Reshaping a minibinder for 4-carboxymuconolactone decarboxylase

The target is a bacterial 4-carboxymuconolactone decarboxylase, and the binder is a helical protein of 63 residues.

Target sequence: MEQTRQAPVSRFPVPRLEDMPADIRERIMAVQEKSGFIPNVFLTLAHRPDEFRAFFAYHDALMEKPGNLTKAEREMIVVATSGANQCQYCVIAHGAILRIRAKNPLIADQIATNYRKADITDRQKAMLDFAMRVSQSAHLVGEADFDTLKTHGFTEEDIWDIAGISAFFGMSNRLANVTSMRPNAEFYALGR

Starting binder: NEEVKRILREILRELQYLLYDHNDMVDKADKAGLLSPKDKEDLRRIAYAIRYAIKIVIELLAQ

Predicted starting complex, target first:
Amino acid sequence: MEQTRQAPVSRFPVPRLEDMPADIRERIMAVQEKSGFIPNVFLTLAHRPDEFRAFFAYHDALMEKPGNLTKAEREMIVVATSGANQCQYCVIAHGAILRIRAKNPLIADQIATNYRKADITDRQKAMLDFAMRVSQSAHLVGEADFDTLKTHGFTEEDIWDIAGISAFFGMSNRLANVTSMRPNAEFYALGR
Amino acid sequence: NEEVKRILREILRELQYLLYDHNDMVDKADKAGLLSPKDKEDLRRIAYAIRYAIKIVIELLAQ
Repeated sequence: MEQTRQAPVSRFPVPRLEDMPADIRERIMAVQEKSGFIPNVFLTLAHRPDEFRAFFAYHDALMEKPGNLTKAEREMIVVATSGANQCQYCVIAHGAILRIRAKNPLIADQIATNYRKADITDRQKAMLDFAMRVSQSAHLVGEADFDTLKTHGFTEEDIWDIAGISAFFGMSNRLANVTSMRPNAEFYALGR
Repeated sequence: NEEVKRILREILRELQYLLYDHNDMVDKADKAGLLSPKDKEDLRRIAYAIRYAIKIVIELLAQ
């Protein structure tokens, strides 16, 4: 009997929820309750429990902490750099969240394709220029980059945050591509 | 009716915004230690109602 055609969540094994460690299953069930679906990054990374724990602990430290960057601005960093790194999952998933956080159904497409043409402020464009430099050419970062950001009112702590988000999602982008992580259907329509 | 669909799409976006705003407020209060187990359950029921409204709107738009 031919199986229904369904693209897999991941190129790697995806454990059943009942076979996952309890803490991982509880985290996934909490996300499902909040959003109404399970983002496939959780299912993909459940293949490696210790790495799952470390990944989301670091993710939360960057994306959920208090700070001067708004949640929308943090998602702009993710979407712009993930677009340049051709990470379909990250652009689709974080693009959806960006549309919600910014309350703007057009912004994610603008940022993902060419953030310098997007309807955002010059301050935000400067933020993304730096995030992109961190993503693509971190070895070239110097004091002039810091000086430029400070002319836009970013503090040293803000600059750490921009760099940290850009760097973390560089790792996430590569892992999502290697695993062929499938974007959830729900993300394509969310906030449109 | 195209006017109805326009209304439904706008409602859908507002419900999606509300769901995420609701979740953020709950998460912040929870991390601050401000929610009893009863409070958490009550707020979960509100989130469920919002998601259910989203489901209805999606179903109506698909017709």

The target's site includes helical stretches around Glu33 and Lys34 and from Ile97 to Arg101, with nearby Lys71 and loops carrying Lys103, Pro105 and Leu190 to Arg192. The binder's first helix runs across this surface, while its second meets Glu33. All structures and outcomes here are model predictions, with no experimental test behind them. Each round is compared with the current lead, initially the starting binder.

1. Q: What does Y20E/D21R/R51E do? The binder's Tyr20 rests on the target's Ile97, Ile100 and Leu190, Asp21 pairs with the target's Lys103, and Arg51 hydrogen-bonds to the target's Glu33 backbone. A: It is predicted to be strongly deleterious, and no reliable pose emerges. Charge on a hydrophobic patch and reversed charges beside Lys103 and Glu33 could all contribute.

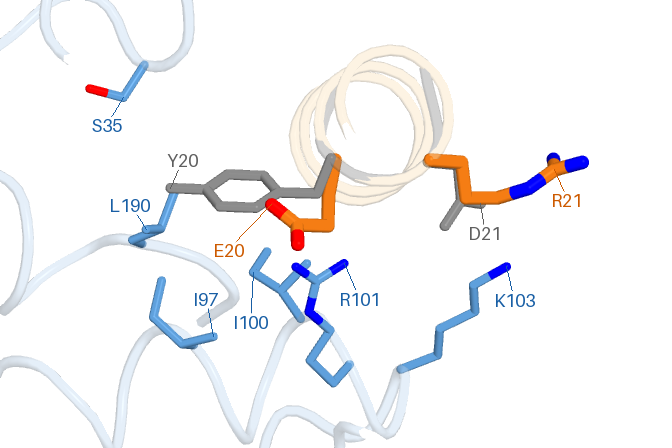
Y20E/D21R is overlaid on the earlier pose near target Ile97, Ile100, Lys103 and Leu190, with old side chains gray, new ones orange and target residues blue. Throughout, dashed lines are the polar contacts of just the one model drawn; the text follows the consensus of the predictions, so the two can differ.

2. Q: How does Y17D/L19E/N23H fare? The binder's Tyr17 lies against the target's Ile100 and Lys103, Leu19 grazes the target's Lys34 and Ser35, and Asn23 hydrogen-bonds to the Lys34 backbone. A: The set is computed to be highly unfavorable, leaving the binder's placement uncertain. Lost aromatic packing is one plausible cause, though no swap is isolated.

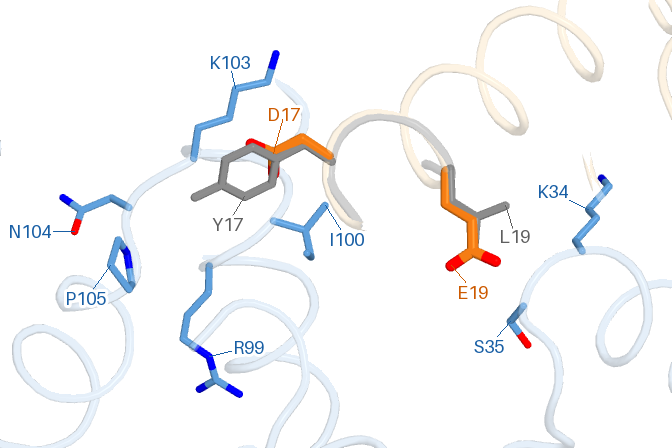
Y17D/L19E is overlaid on the earlier pose beside target Lys34, Ser35, Ile100 and Lys103.

3. Q: What about R13F/D24Q/R51K? The binder's Arg13 contacts the target's Pro105, Gly191 and Arg192, Asp24 forms salt bridges to the target's Lys71 and Arg101, and Arg51 holds the target's Glu33. A: A strongly deleterious effect is predicted, without a trustworthy pose. Removing the acid between basic target residues may matter, but the other swaps could share the blame.

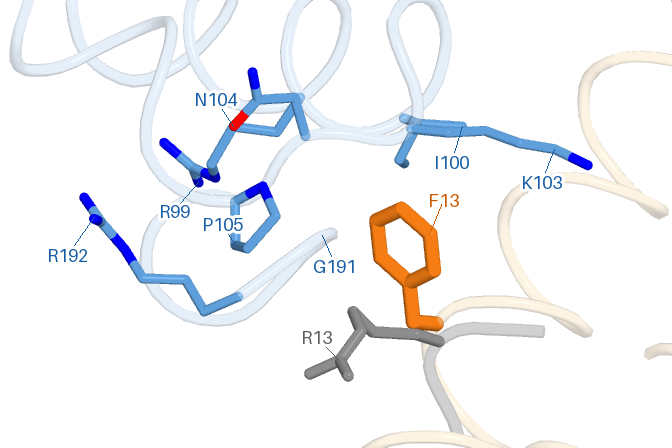
R13F is shown with target Pro105, Gly191 and Arg192.

4. Q: What follows from A47R, where the binder's second helix has an alanine with no lasting target contact? A: The swap is predicted to be beneficial and becomes the current lead. Arg47 lies against the target's Glu33 and Lys34 and forms a salt bridge with Glu33, while the binder's Arg44 loses its own. The binder's Arg51 also reaches the target's Gly36. The longer side chain probably covers surface that alanine cannot reach.

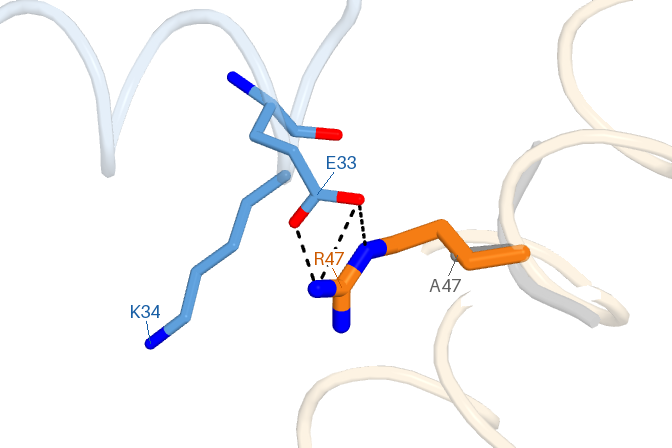
A47R is shown with target Glu33 and Lys34.

5. Q: How does Y17E/Y20E/R47H turn out? These binder tyrosines cover the target's Ile100 and its neighbors, and Arg47 pairs with the target's Glu33. A: The result is computed to be very unfavorable, with no dependable pose. Glutamates are likely poor substitutes for rings on a nonpolar surface, although the loss of Arg47 clouds the attribution.

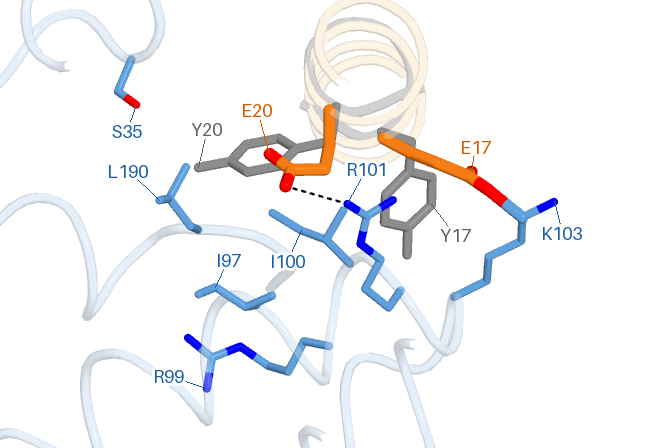
Y17E/Y20E is shown near target Ile97, Ile100, Lys103 and Leu190.

6. Q: And Y17E/N23Q/D27E? The binder's Tyr17 sits on the target's Ile100 and Lys103, while Asn23 and Asp27 engage the backbone and charge of the target's Lys34, respectively. A: This is predicted to be severely deleterious, and the pose cannot be established. The ring is lost, and longer side chains at 23 and 27 may overshoot Lys34.

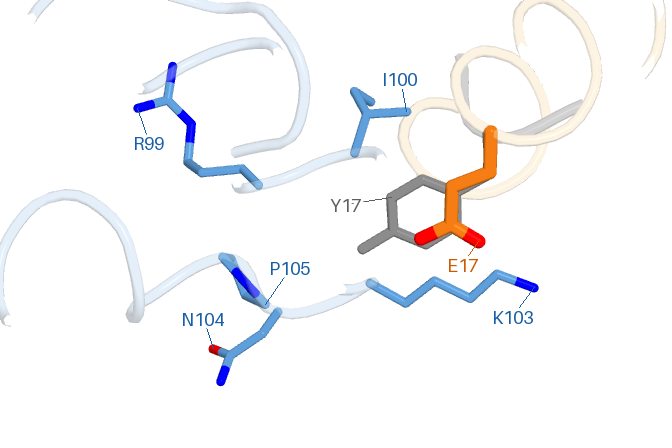
Y17E is shown near target Ile100 and Lys103.

7. Q: What does Y20F change, removing the hydroxyl from the binder ring that rests on the target's Ile97, Ile100 and Leu190? A: It is predicted to be neutral, so Tyr20 stays. Phenylalanine covers the same patch, and the binder's Arg44 regains its salt bridge to the target's Glu33. The hydroxyl appears dispensable.

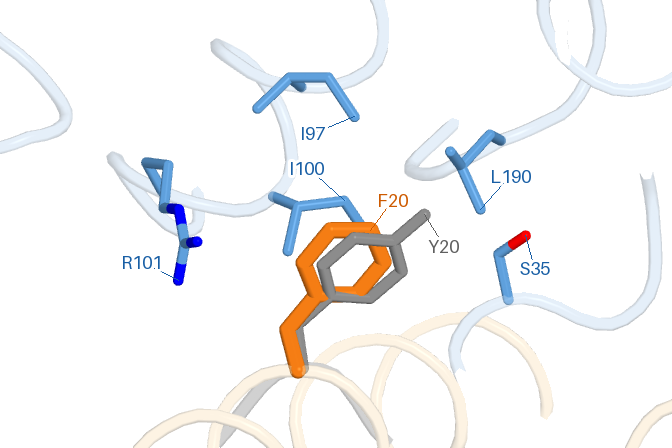
Y20F is shown with target Ile97, Ile100 and Leu190.

8. Q: What comes of R47F, given that the binder's Arg47 touches the target's Lys34 and pairs with its Glu33? A: The swap is computed to be unfavorable. Phe47 touches the same residues without the salt bridge. The binder's Tyr48 gains a hydrogen bond to Glu33, but Asn23 loses hold of Lys34 and Arg44 comes away from Glu33. A rigid, bulky ring may disturb its neighbors.

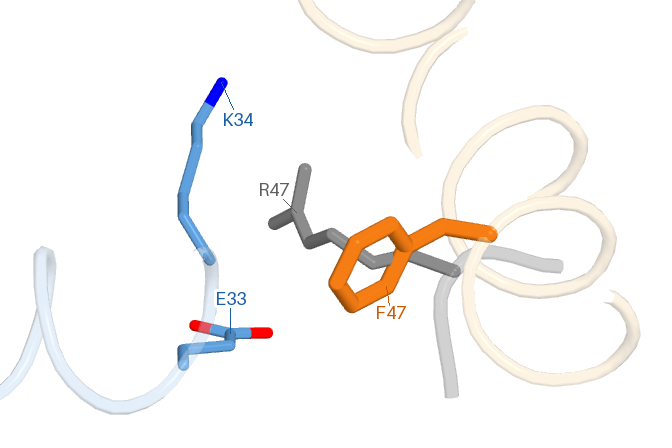
R47F is shown with target Glu33 and Lys34.

9. Q: How does M25F fare, at a first-helix binder position with no steady target contact? A: The prediction is neutral, and the swap is not kept. Phe25 also stays clear of the target, which probably explains the indifference.

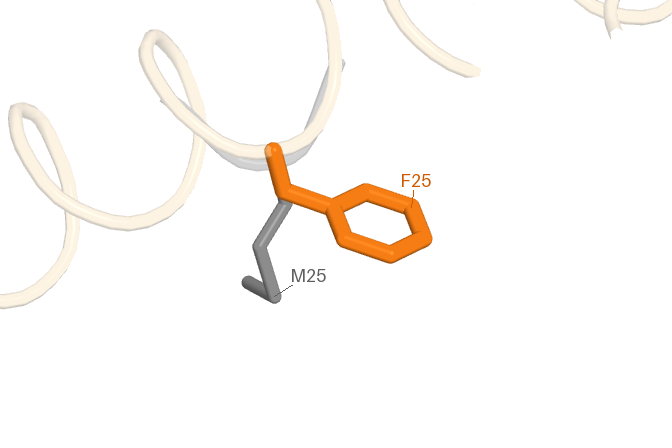
M25F is shown with no target residue close enough to draw.

10. Q: What happens with R13I? The binder's Arg13 lies along the target's Pro105, Gly191 and Arg192, hydrogen-bonding to the Arg192 backbone. A: The effect is predicted to be neutral, and Arg13 remains. Ile13 keeps only the packing against Gly191 and Arg192, suggesting that neither the positive charge nor the hydrogen bond is essential.

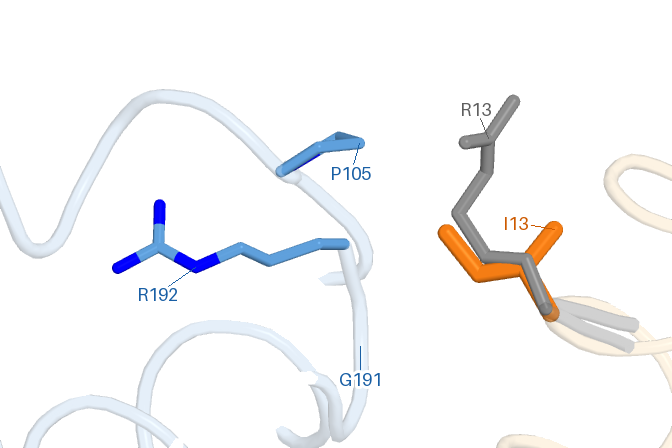
R13I is shown with target Pro105, Gly191 and Arg192.

11. Q: What about N23K, where the binder's Asn23 touches the target's Lys34 and hydrogen-bonds to its backbone? A: This lone swap is computed to be highly unfavorable. Lys23 still touches Lys34 but loses the hydrogen bond and brings positive charge near the target's Arg101. Repulsion probably compounds the loss.

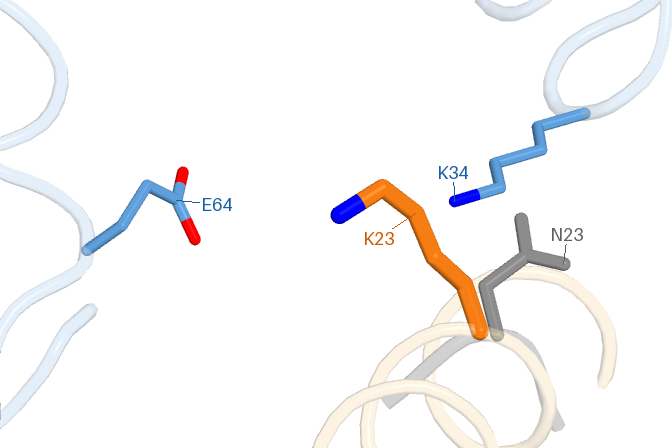
N23K is shown with target Lys34 and Glu64.

12. Q: What does R13E do to the binder position that lies along the target's Pro105, Gly191 and Arg192? A: It is predicted to be deleterious. Glu13 only brushes Pro105 and Arg192, and forms no salt bridge despite its complementary charge. Since isoleucine is tolerated, lost packing is the likelier explanation.

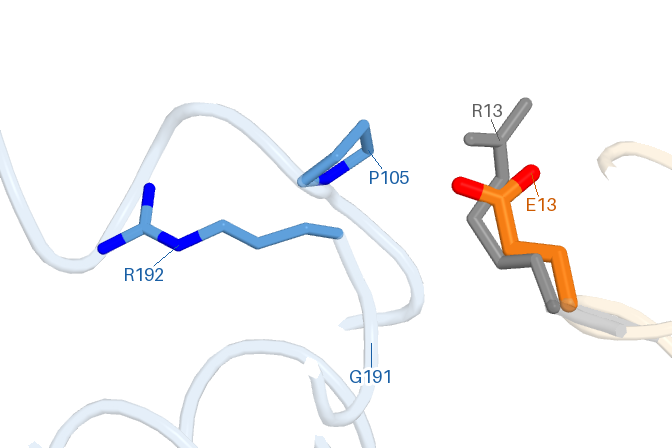
R13E is shown with target Pro105, Gly191 and Arg192.

13. Q: How does V4I/E10K/P37A turn out, when none of these binder residues steadily contacts the target? A: Together the swaps are predicted to be neutral, and none is carried forward. The replacements likewise stay off the interface.

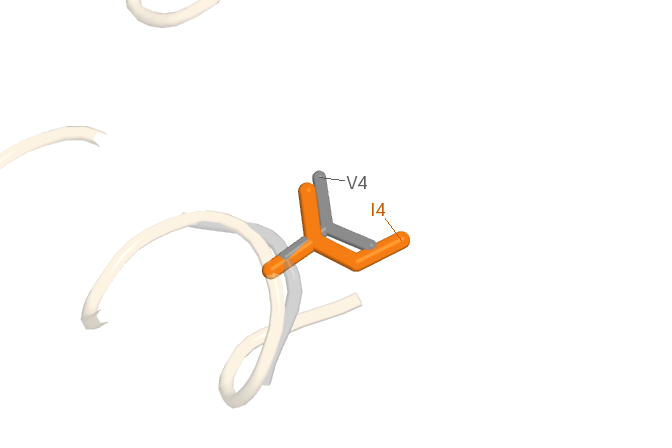
V4I is shown with no target residue within drawing range.

14. Q: What follows from K28A/R47L/I58Q? The binder's Lys28 and Ile58 have no lasting target contact, while Arg47 meets the target's Glu33 and Lys34. A: The combination is computed to be favorable, and all of it enters the current lead. Leu47 keeps the packing, while the binder's Arg44 recovers its salt bridge to Glu33 and Tyr48 adds packing and a hydrogen bond there. Leucine may fill the space without competing for Glu33 or dislodging the binder's Asn23. Ala28 and Gln58 make no steady contact, but their share of the gain is unknown.

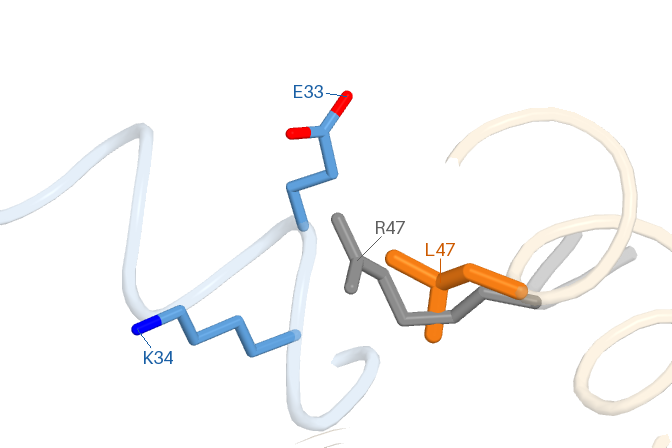
R47L is shown with target Glu33 and Lys34.

15. Q: What about D21E/D24S/R44K? The binder's Asp21 pairs with the target's Lys103, Asp24 with its Lys71 and Arg101, and Arg44 with its Glu33. A: The set is predicted to be deleterious. Lys44 preserves its salt bridge, but Glu21 leaves Lys103 and merely skims Arg101, and Ser24 offers only a hydrogen bond to Arg101. Weaker charge pairing along the first helix is the likely cost.

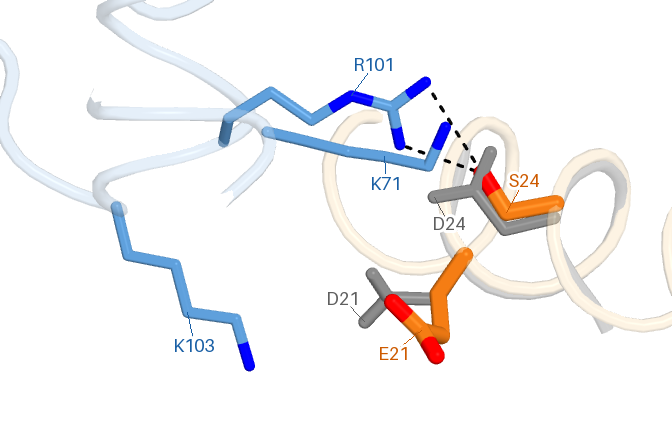
D21E/D24S is shown with target Lys71, Arg101 and Lys103.

16. Q: How does Y20H fare, where the binder's tyrosine spans the target's Ile97, Ile100 and Leu190? A: An unfavorable change is computed. His20 reaches only Ile100, so a smaller, more polar ring seems to cover this patch less well than tyrosine or phenylalanine.

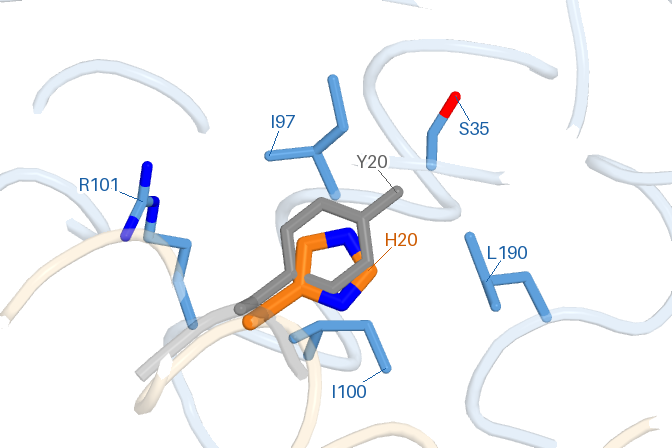
Y20H is shown with target Ile97, Ile100 and Leu190.

17. Q: What comes of R13V/Y20D/L47V? The binder's Arg13 lies along the target's Pro105, Gly191 and Arg192, Tyr20 covers the hydrophobic patch, and Leu47 meets the target's Glu33 and Lys34. A: These swaps are predicted to be deleterious. Both valines scarcely reach the target. Asp20 touches Ile100 and gains a salt bridge to the target's Arg101, while the binder's Asp24 ends up near the target's like-charged Glu64. The new pairing apparently cannot offset the lost packing.

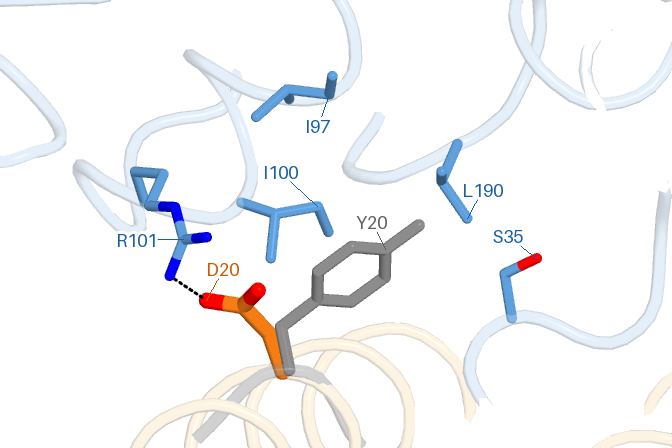
Y20D is shown with target Ile97, Ile100, Arg101 and Leu190.

18. Q: What does Q16E/D21E/R44Y do? The binder's Gln16 touches the target's Leu190 and hydrogen-bonds to its Gly191 backbone, while Asp21 and Arg44 pair with the target's Lys103 and Glu33. A: The outcome is computed to be strongly unfavorable. Glu16 keeps the hydrogen bond but shifts onto the target's Ile100, Glu21 switches to the target's Arg101, and Tyr44 touches Glu33 without a salt bridge. The binder's Glu14 picks up Lys103 and Tyr20 meets Arg101, but Tyr17 leaves Ile100 and Arg13 loses Pro105 and its hydrogen bond. The first helix may have slipped, though no single swap can be blamed.

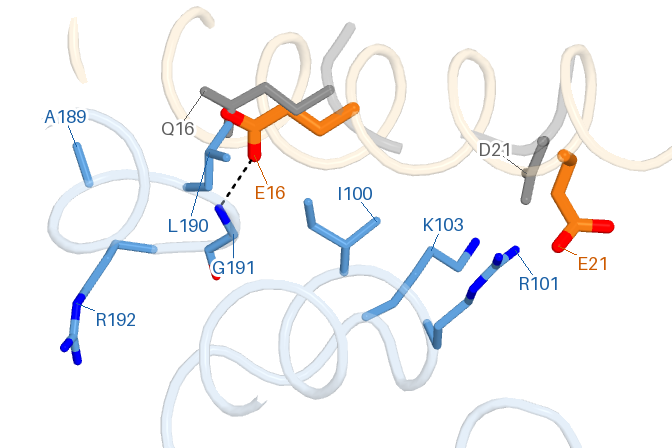
Q16E/D21E is shown with target Ile100, Arg101, Lys103, Leu190 and Gly191.

The best design overall comes from round 14 and differs from the start by K28A/A47L/I58Q. It is predicted to be far more favorable than the starting binder, with a confidently modelled interface.

Final binder: NEEVKRILREILRELQYLLYDHNDMVDAADKAGLLSPKDKEDLRRILYAIRYAIKIVQELLAQ

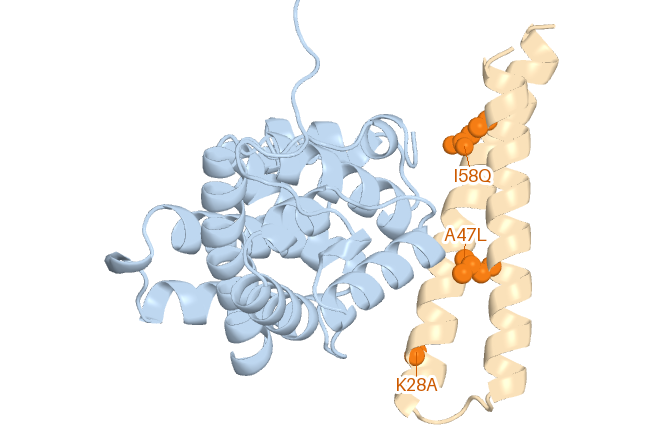
The final complex has the target in pale blue and the binder in pale orange, with side chains that differ from the start as orange spheres.

What does this target want from a binder? The predictions favor a large aromatic, tyrosine or phenylalanine, at binder position 20 over the target's Ile97, Ile100 and Leu190. Position 13 needs to pack against the target's Gly191 and Arg192, as arginine and isoleucine do. Asn23 suits the target's Lys34 backbone. The best design also keeps Gln16, Tyr17 and the aspartates at 21, 24 and 27 that face basic target residues, though these are only ever changed in combinations.

On the second helix, the predictions favor arginine or leucine at 47, against the target's Glu33 and Lys34. The best design surrounds Leu47 with Arg44, Tyr48 and Arg51, all bonding to Glu33. They disfavor lysine at 23, glutamate at 13, histidine at 20, phenylalanine in place of Arg47, and every tested combination that puts an acid at 17 or 20.